# A Minibinder Against the Epsilon Chain of Bacterial ATP Synthase

Let's begin with a phenylalanine. It sits on a beta strand of our target, the epsilon chain of bacterial ATP synthase, and it is the only aromatic residue at the site our 66-residue minibinder covers. Every structure and binding outcome you will meet here is computed, with none measured.

Here is the target: MSVLRVEVVAAEGIAWEGDALSVIARTTEGDIGVLPNHEPMLASLLPCAAEVLTTDGNREVVVLDGGFISVADNRVSLLSPGARIAAEIDLKAAEHELVAAEKRLNAGEIDDETRHHFLRAQAQVKAARMAQGH

And here is the starting binder: MSPIEELREKIKEKVEYYKNNPGNLRAEVERLILEFYEEYGEDFLEDLKEFHKEIHEILREYEEER

Folding the sequences together gives this model.
């Protein structure tokens, strides 16, 4: 049975790697789910909480601060300038950051930086909740 | 020299280096690509799509020879 080899690559090196049954990520073209034998592809990522279902049945969640996804030969590389493992995220801090980001959007600060910050804050809260069982 | 041509030359250099030295060629090539993406942005990524399969062929051939 084919499996995926997944690597999360950040500026300082490999942040996470392992064998997986699937990967879910959010691209600029929409959410994508990658299964074994997926055709080759490259796509830009939005800030997101990427989900890796490992072969031992665990769900690993990694917050990506943009970047891109590369798929070929049953390998998935998530290449991102910033990656954080969900277990490392302080949920309270993430929730406060999300409130601040929402206030900026509601105040009319609608530019690419503000939207990027909002999406990253959303991803951090989502990831932290998943790591804590909610 | 375009960013893609520069990347191709740097990948060739890394392939030659890791033939005789320990390390993880794939990880280093991926880090290099990320550096280019951070420097050149989305236009680079669009150009990279044409070379995506070629890069993975290079990596696959290197790994099969090991």
């Amino acid at each position: 049975m084919s499996v995926l080899r997944v690597e999360v690559v950040a500026a300082e090196g490999i942040a996470w790697e392992g064998d997986a049954l699937s990967v879910i990520a959010r691209t600029t073209e929409g959410d994508i789910g990658v299964l074994p034998n997926h055709e080759p592809m490259l796509a830009s990522l939005l800030p997101c909480a990427a989900e890796v279902l490992t072969t031992d049945g665990n769900r690993e969640v990694v917050v990506l601060d943009g970047g891109f996804i590369s798929v070929a030969d049953n390998r998935v590389s998530l290449l991102s300038p910033g990656a954080r493992i969900a277990a490392e995220i302080d949920l309270k801090a993430a929730e406060h950051e999300l409130v601040a980001a929402e206030k900026r959007l509601n105040a009319g600060e609608i530019d690419d930086e503000t939207r990027h910050h909002f999406l990253r804050a959303q991803a951090q809260v989502k990831a932290a909740r998943m790591a804590q069982g909610h | 020299m375009s960013p893609i041509e520069e990347l191709r030359e740097k990948i060739k250099e890394k392939v030659e280096y890791y033939k005789n030295n320990p390390g993880n060629l794939r990880a280093e090539v991926e880090r290099l690509i990320l550096e280019f993406y951070e420097e050149y942005g989305e236009d680079f990524l669009e150009d990279l799509k044409e070379f995506h399969k070629e890069i993975h062929e290079i990596l696959r051939e290197y790994e099969e020879e090991r």

That phenylalanine is the target's Phe68, touched by the binder's Ile33 and Tyr37 on helix 2 and Leu45 on helix 3. Each step makes substitutions in the best binder so far, which we call the parent sequence.

## 1. R31L+E61D

The R31L+E61D variant's affinity is estimated to be higher than that of the starting binder. On helix 2, Arg31 hydrogen-bonds to the backbone of the target's Ala11, whereas leucine lies against the target's Val9 and Gly13. The binder's Glu30 also reaches Val9. Position 61 makes no steady contact either way, so the nonpolar fit at 31 is the likelier, though unproven, cause. Both substitutions enter the parent sequence.

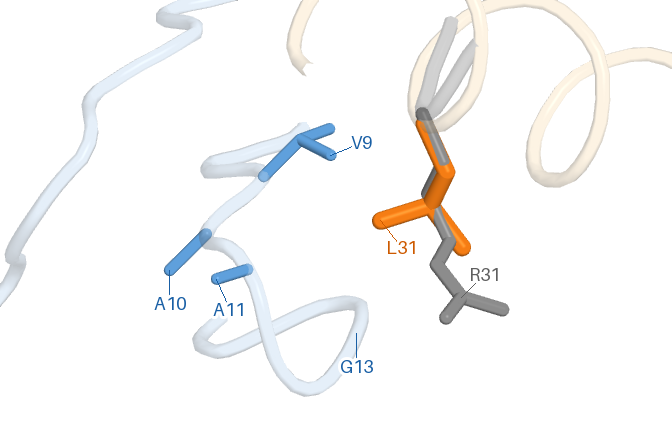
R31L beside Val9, Ala11 and Gly13, with the old side chain gray, the new one orange and target residues blue. Throughout, dashed lines are the polar contacts of just the one model drawn; some don't hold up in repeat predictions, and the text doesn't count them.

## 2. L31R+Y37W

L31R+Y37W makes predicted binding much weaker. The restored arginine only grazes the patch that leucine covered. Tryptophan keeps Tyr37's contacts with the target's Gly67 and Phe68 and adds Pro81. Losing the leucine plausibly hurts, but the bulkier ring may too, and we keep neither.

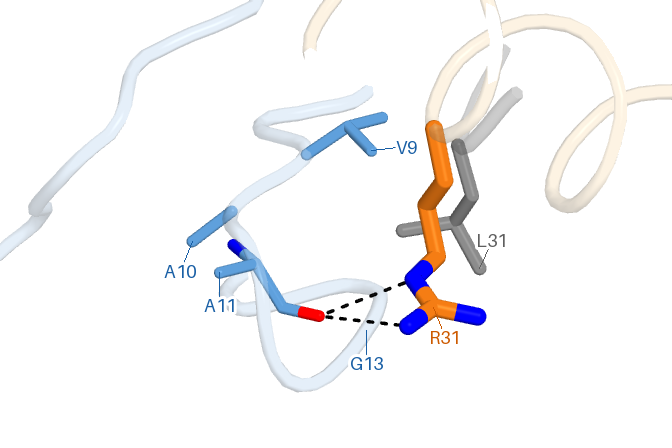
L31R with the target's Val9, Ala10, Ala11 and Gly13.

## 3. Y37S+E42L

With Y37S+E42L, the binder is expected to bind far worse. Serine is too short to cover the target's Gly67 and Phe68. On helix 3, leucine cannot make Glu42's hydrogen bond to the target's Ser44, and the binder's Leu45 loses the target's Leu42 and Ser44. Either substitution could be responsible.

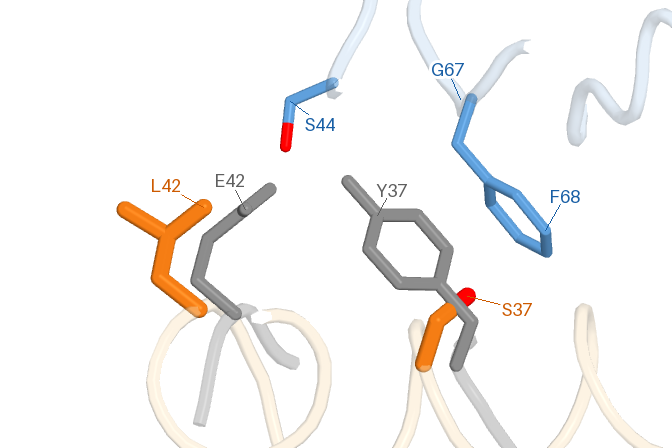
Y37S+E42L with the target's Ser44, Gly67 and Phe68.

## 4. L34M+E63D

The L34M+E63D variant's estimated affinity falls far below the parent sequence's. Leu34, on helix 2, nestles against the target's Ala10, Leu79 and Ser80; methionine trades Ala10 for Pro81, and the binder loses contacts with Val9 and Ile14. Asp63 preserves a salt bridge to the target's Arg75, so suspicion falls on losing leucine's branched shape.

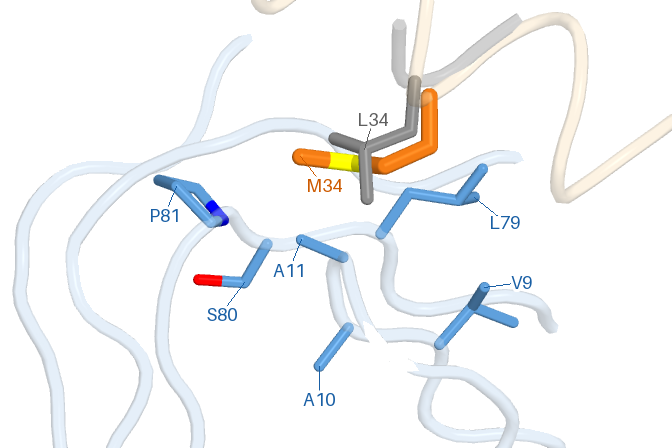
L34M among the target's Ala10, Leu79, Ser80 and Pro81.

## 5. R26L

R26L weakens predicted binding sharply. Arg26, on helix 2, rests against the target's Arg75 despite their like charges, while leucine touches the target's Glu7 instead. You might expect relief from repulsion, and the contacts don't fully explain the loss. Perhaps arginine stacks usefully, or its charge suits nearby Glu7.

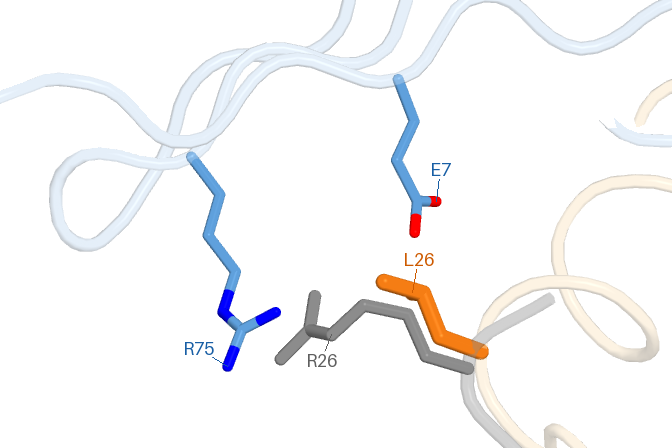
R26L with the target's Glu7 and Arg75.

## 6. L34Y+L45F

L34Y+L45F leaves a binder predicted to bind much worse, with no reliable bound structure to inspect. The binder's Leu34 normally meets the target's Leu79, and its Leu45 meets Leu42, Ser44 and Phe68. Two aromatic rings may crowd these places, but that is conjecture.

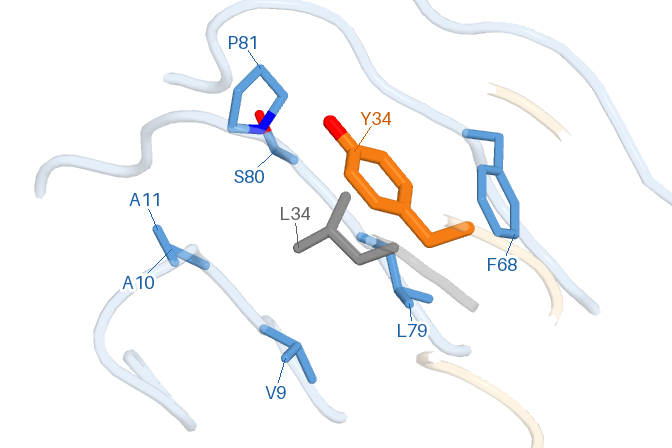
L34Y with target residues including Ala10, Phe68, Leu79 and Ser80.

## 7. A27L

For A27L, affinity is estimated to exceed that of the parent sequence. On helix 2, alanine touches only the target's Ile14, while leucine spans Ile14 and Val9. The added hydrophobic cover apparently outweighs neighbouring losses, including the binder's Leu31 leaving Gly13 and its Leu48 leaving Phe68. We carry A27L forward.

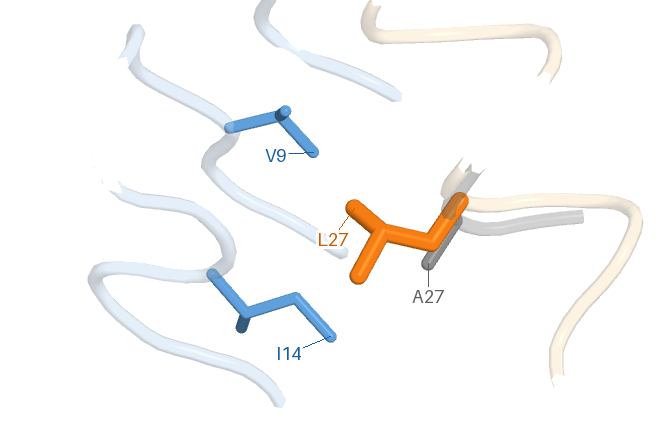
A27L with the target's Val9 and Ile14.

## 8. H52L+H56S

H52L+H56S makes computed binding far weaker. Both helix 3 histidines hydrogen-bond to the target's Ser70, with His52 also contacting Met41 and Leu42, and His56 contacting Ala72. Leucine retains only Leu42, and serine holds nothing steadily. This region seems to want both bulk and hydrogen bonding, though we cannot divide the cost between the histidines.

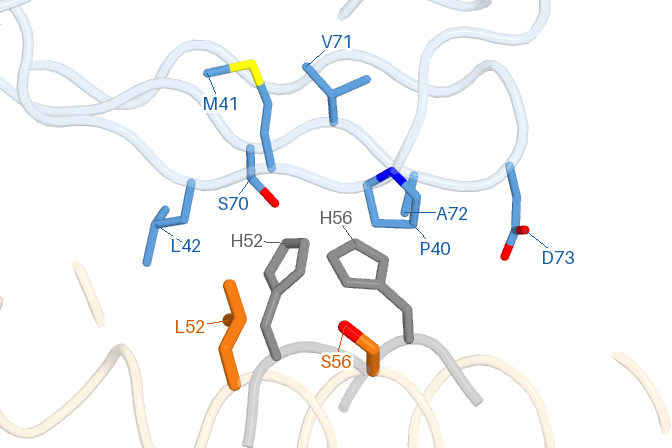
H52L+H56S near the target's Met41, Leu42, Ser70 and Ala72.

## 9. E38M+I55L

With E38M+I55L, the binder is predicted to bind better. On helix 2, methionine touches the target's Pro81 as glutamate did, but an uncharged side chain may suit that ring better. Position 55 has no steady target contact before or after, while the binder's Leu48 regains Phe68. Either substitution might help, and both join the parent sequence.

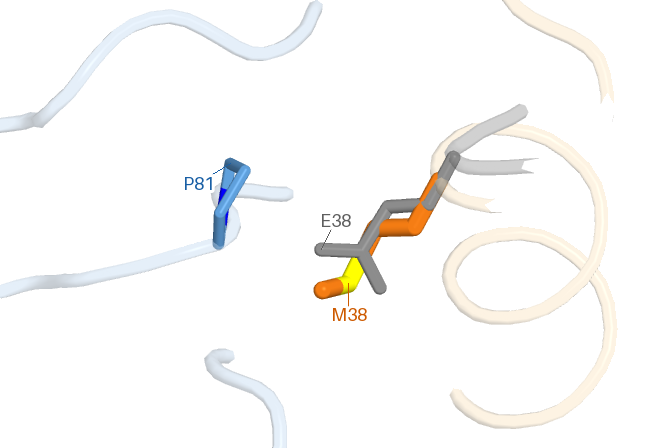
E38M beside the target's Pro81.

## 10. E30L+Y37V

The E30L+Y37V variant's estimated affinity is much lower than the parent sequence's. Glu30, on helix 2, lies against the target's Leu79 and hydrogen-bonds to Ser77, near the like-charged Glu7. Leucine keeps the packing without the bond, and valine at 37 gives up the target's Gly67. The binder's Arg26 now bonds with Glu7 and Ser77, but its Ile33 loses Phe68 and helix 3 loosens around Ser44.

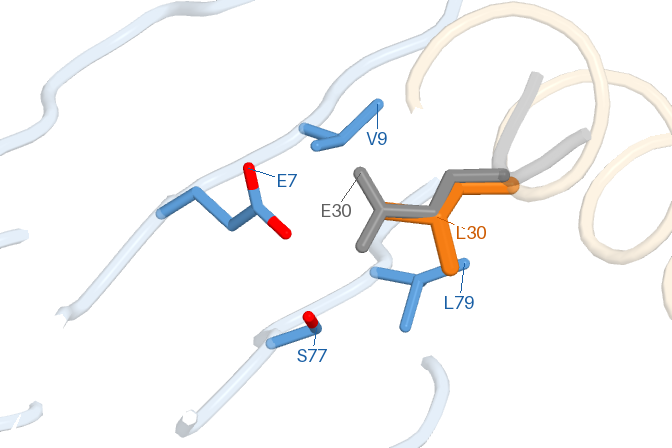
E30L with the target's Glu7, Ser77 and Leu79.

## 11. E30G+L45P

E30G+L45P greatly weakens modelled binding. Glycine loses the hydrogen bond to the target's Ser77, and proline abandons Leu45's contacts with the target's Leu42, Ser44 and Phe68. Both residues also tend to destabilize helices. The binder's Phe44 picks up Leu42 and Phe68, evidently without compensating.

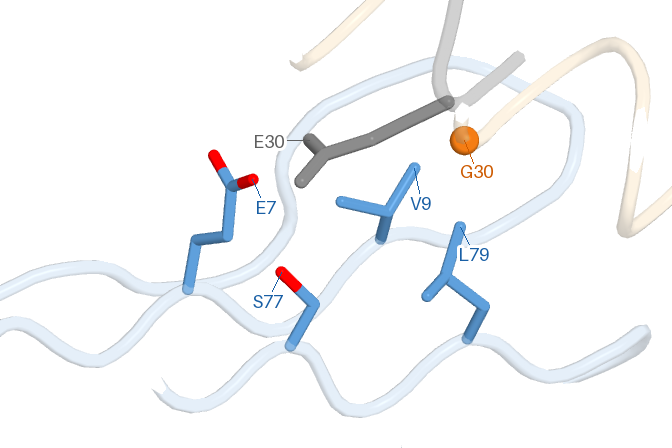
E30G with the target's Glu7, Val9, Ser77 and Leu79.

## 12. L31E+E63R

L31E+E63R gives a binder expected to bind worse. Glutamate merely brushes the target's Val9, where leucine sat firmly, and Arg63 loses Glu63's faint contact with the target's Arg75. The binder's His56 also drops its bond to Ser70. Although 31 is not isolated, both charged residues seen there appear to fit this nonpolar patch poorly.

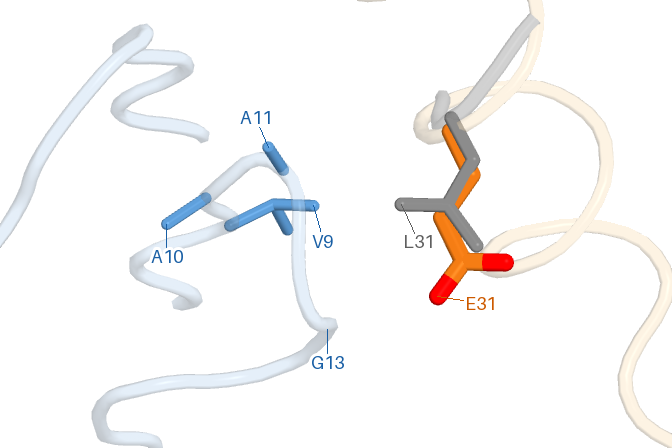
L31E near the target's Val9 and Gly13.

## 13. I11V+I33M

The I11V+I33M variant's affinity is estimated to be close to the parent sequence's. Position 11, on helix 1, has no steady target contact. Methionine at 33 swaps isoleucine's packing on the target's Phe68 for glancing contacts with Phe68 and Leu79, which suggests some tolerance here. The parent sequence stands.

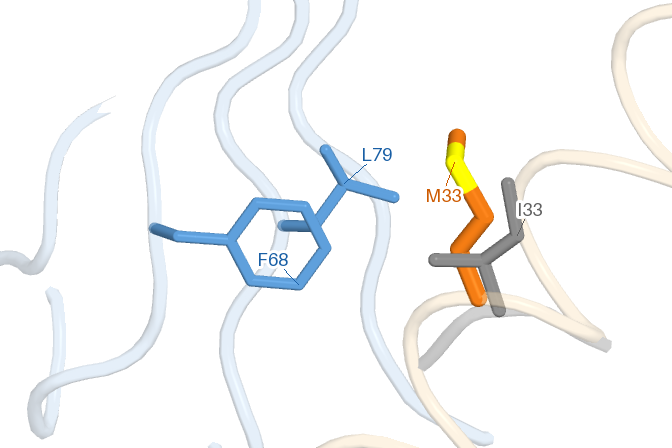
I33M with the target's Phe68 and Leu79.

## 14. L34A+E42Y

L34A+E42Y makes predicted binding much weaker, and the model cannot place the binder with confidence. Alanine would probably leave a gap by the target's Ala10, Leu79 and Ser80, and tyrosine could disrupt the hydrogen bond to the target's Ser44. Both explanations remain guesses.

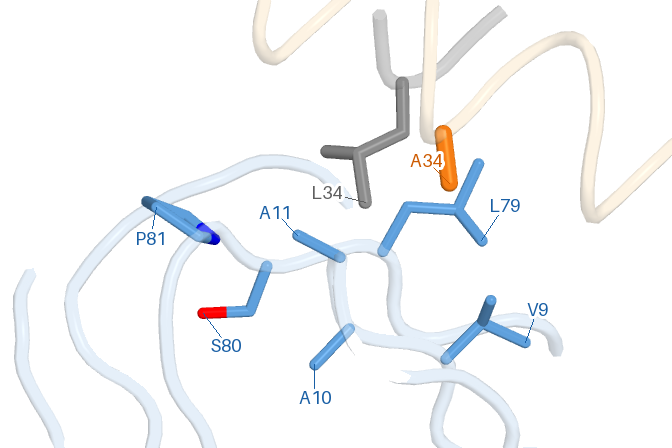
L34A with target residues including Ala10, Leu79 and Ser80.

## 15. Y37V

With Y37V alone, the binder is predicted to bind worse. Valine keeps the target's Phe68 but loses Gly67, which tyrosine's broad ring can cover, and a new contact between the binder's His52 and the target's Pro40 does not make up the difference. The drop is smaller than in step 10, suggesting that E30L added its own cost there.

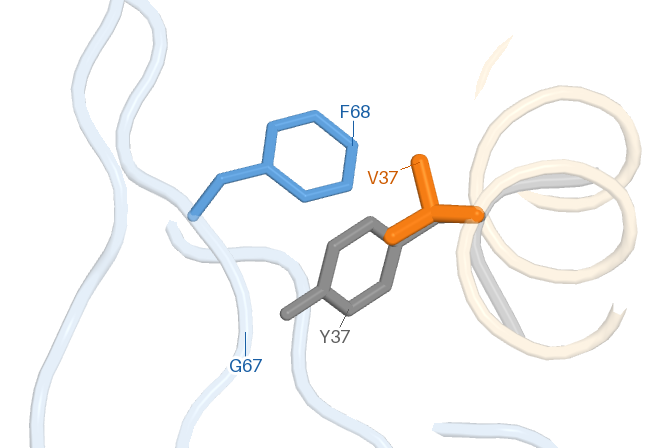
Y37V with the target's Gly67 and Phe68.

## 16. F36Y

F36Y leaves predicted binding about the same. Neither ring at this helix 2 position contacts the target steadily, so the added hydroxyl presumably has little to act on. We keep phenylalanine.

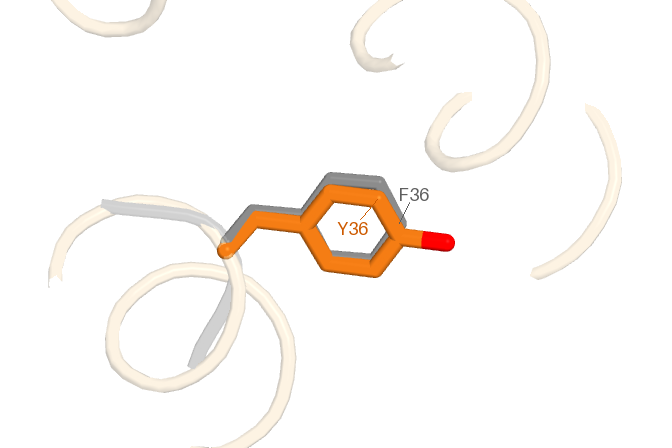
F36Y, with no target residue close enough to draw.

## What the target wants

The best design comes from step 9. It carries A27L+R31L+E38M+I55L+E61D and is predicted, with a confidently modelled interface, to bind far better than the starting binder.

Here is its sequence: MSPIEELREKIKEKVEYYKNNPGNLRLEVELLILEFYMEYGEDFLEDLKEFHKELHEILRDYEEER

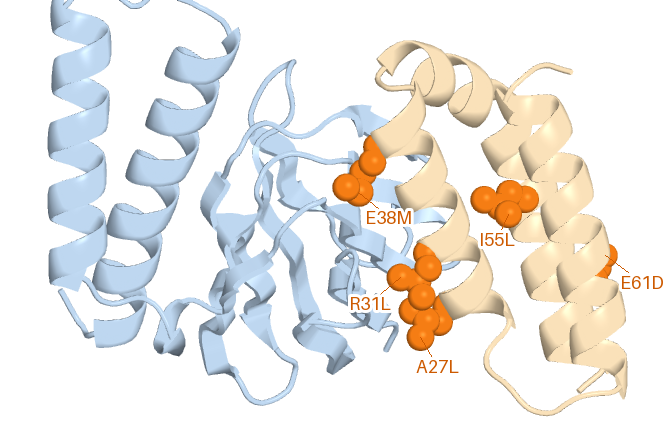
The final complex, with the target pale blue, the binder pale orange and the substituted side chains as orange spheres.

The predictions favor nonpolar cover along helix 2: leucines at binder positions 27 and 31 over the target's Val9, Leu34 against Ala10 and Leu79, Tyr37 across Gly67 and Phe68, and perhaps Met38 on Pro81. On helix 3, they favor keeping Leu45 against the target's Leu42 and Phe68.

They also favor retaining the binder's polar contacts: Arg26 beside Arg75, Glu30 with Ser77, Glu42 with Ser44, and His52 and His56 with Ser70. Single substitutions directly support only positions 26, 27 and 37; the rest we infer from pairs.

On these predictions, we would avoid charge at 31, small side chains at 37, reshaping Leu34, and glycine or proline in the interface helices. And we would leave Arg26 and Glu30 in place, even though each sits near a like charge on the target.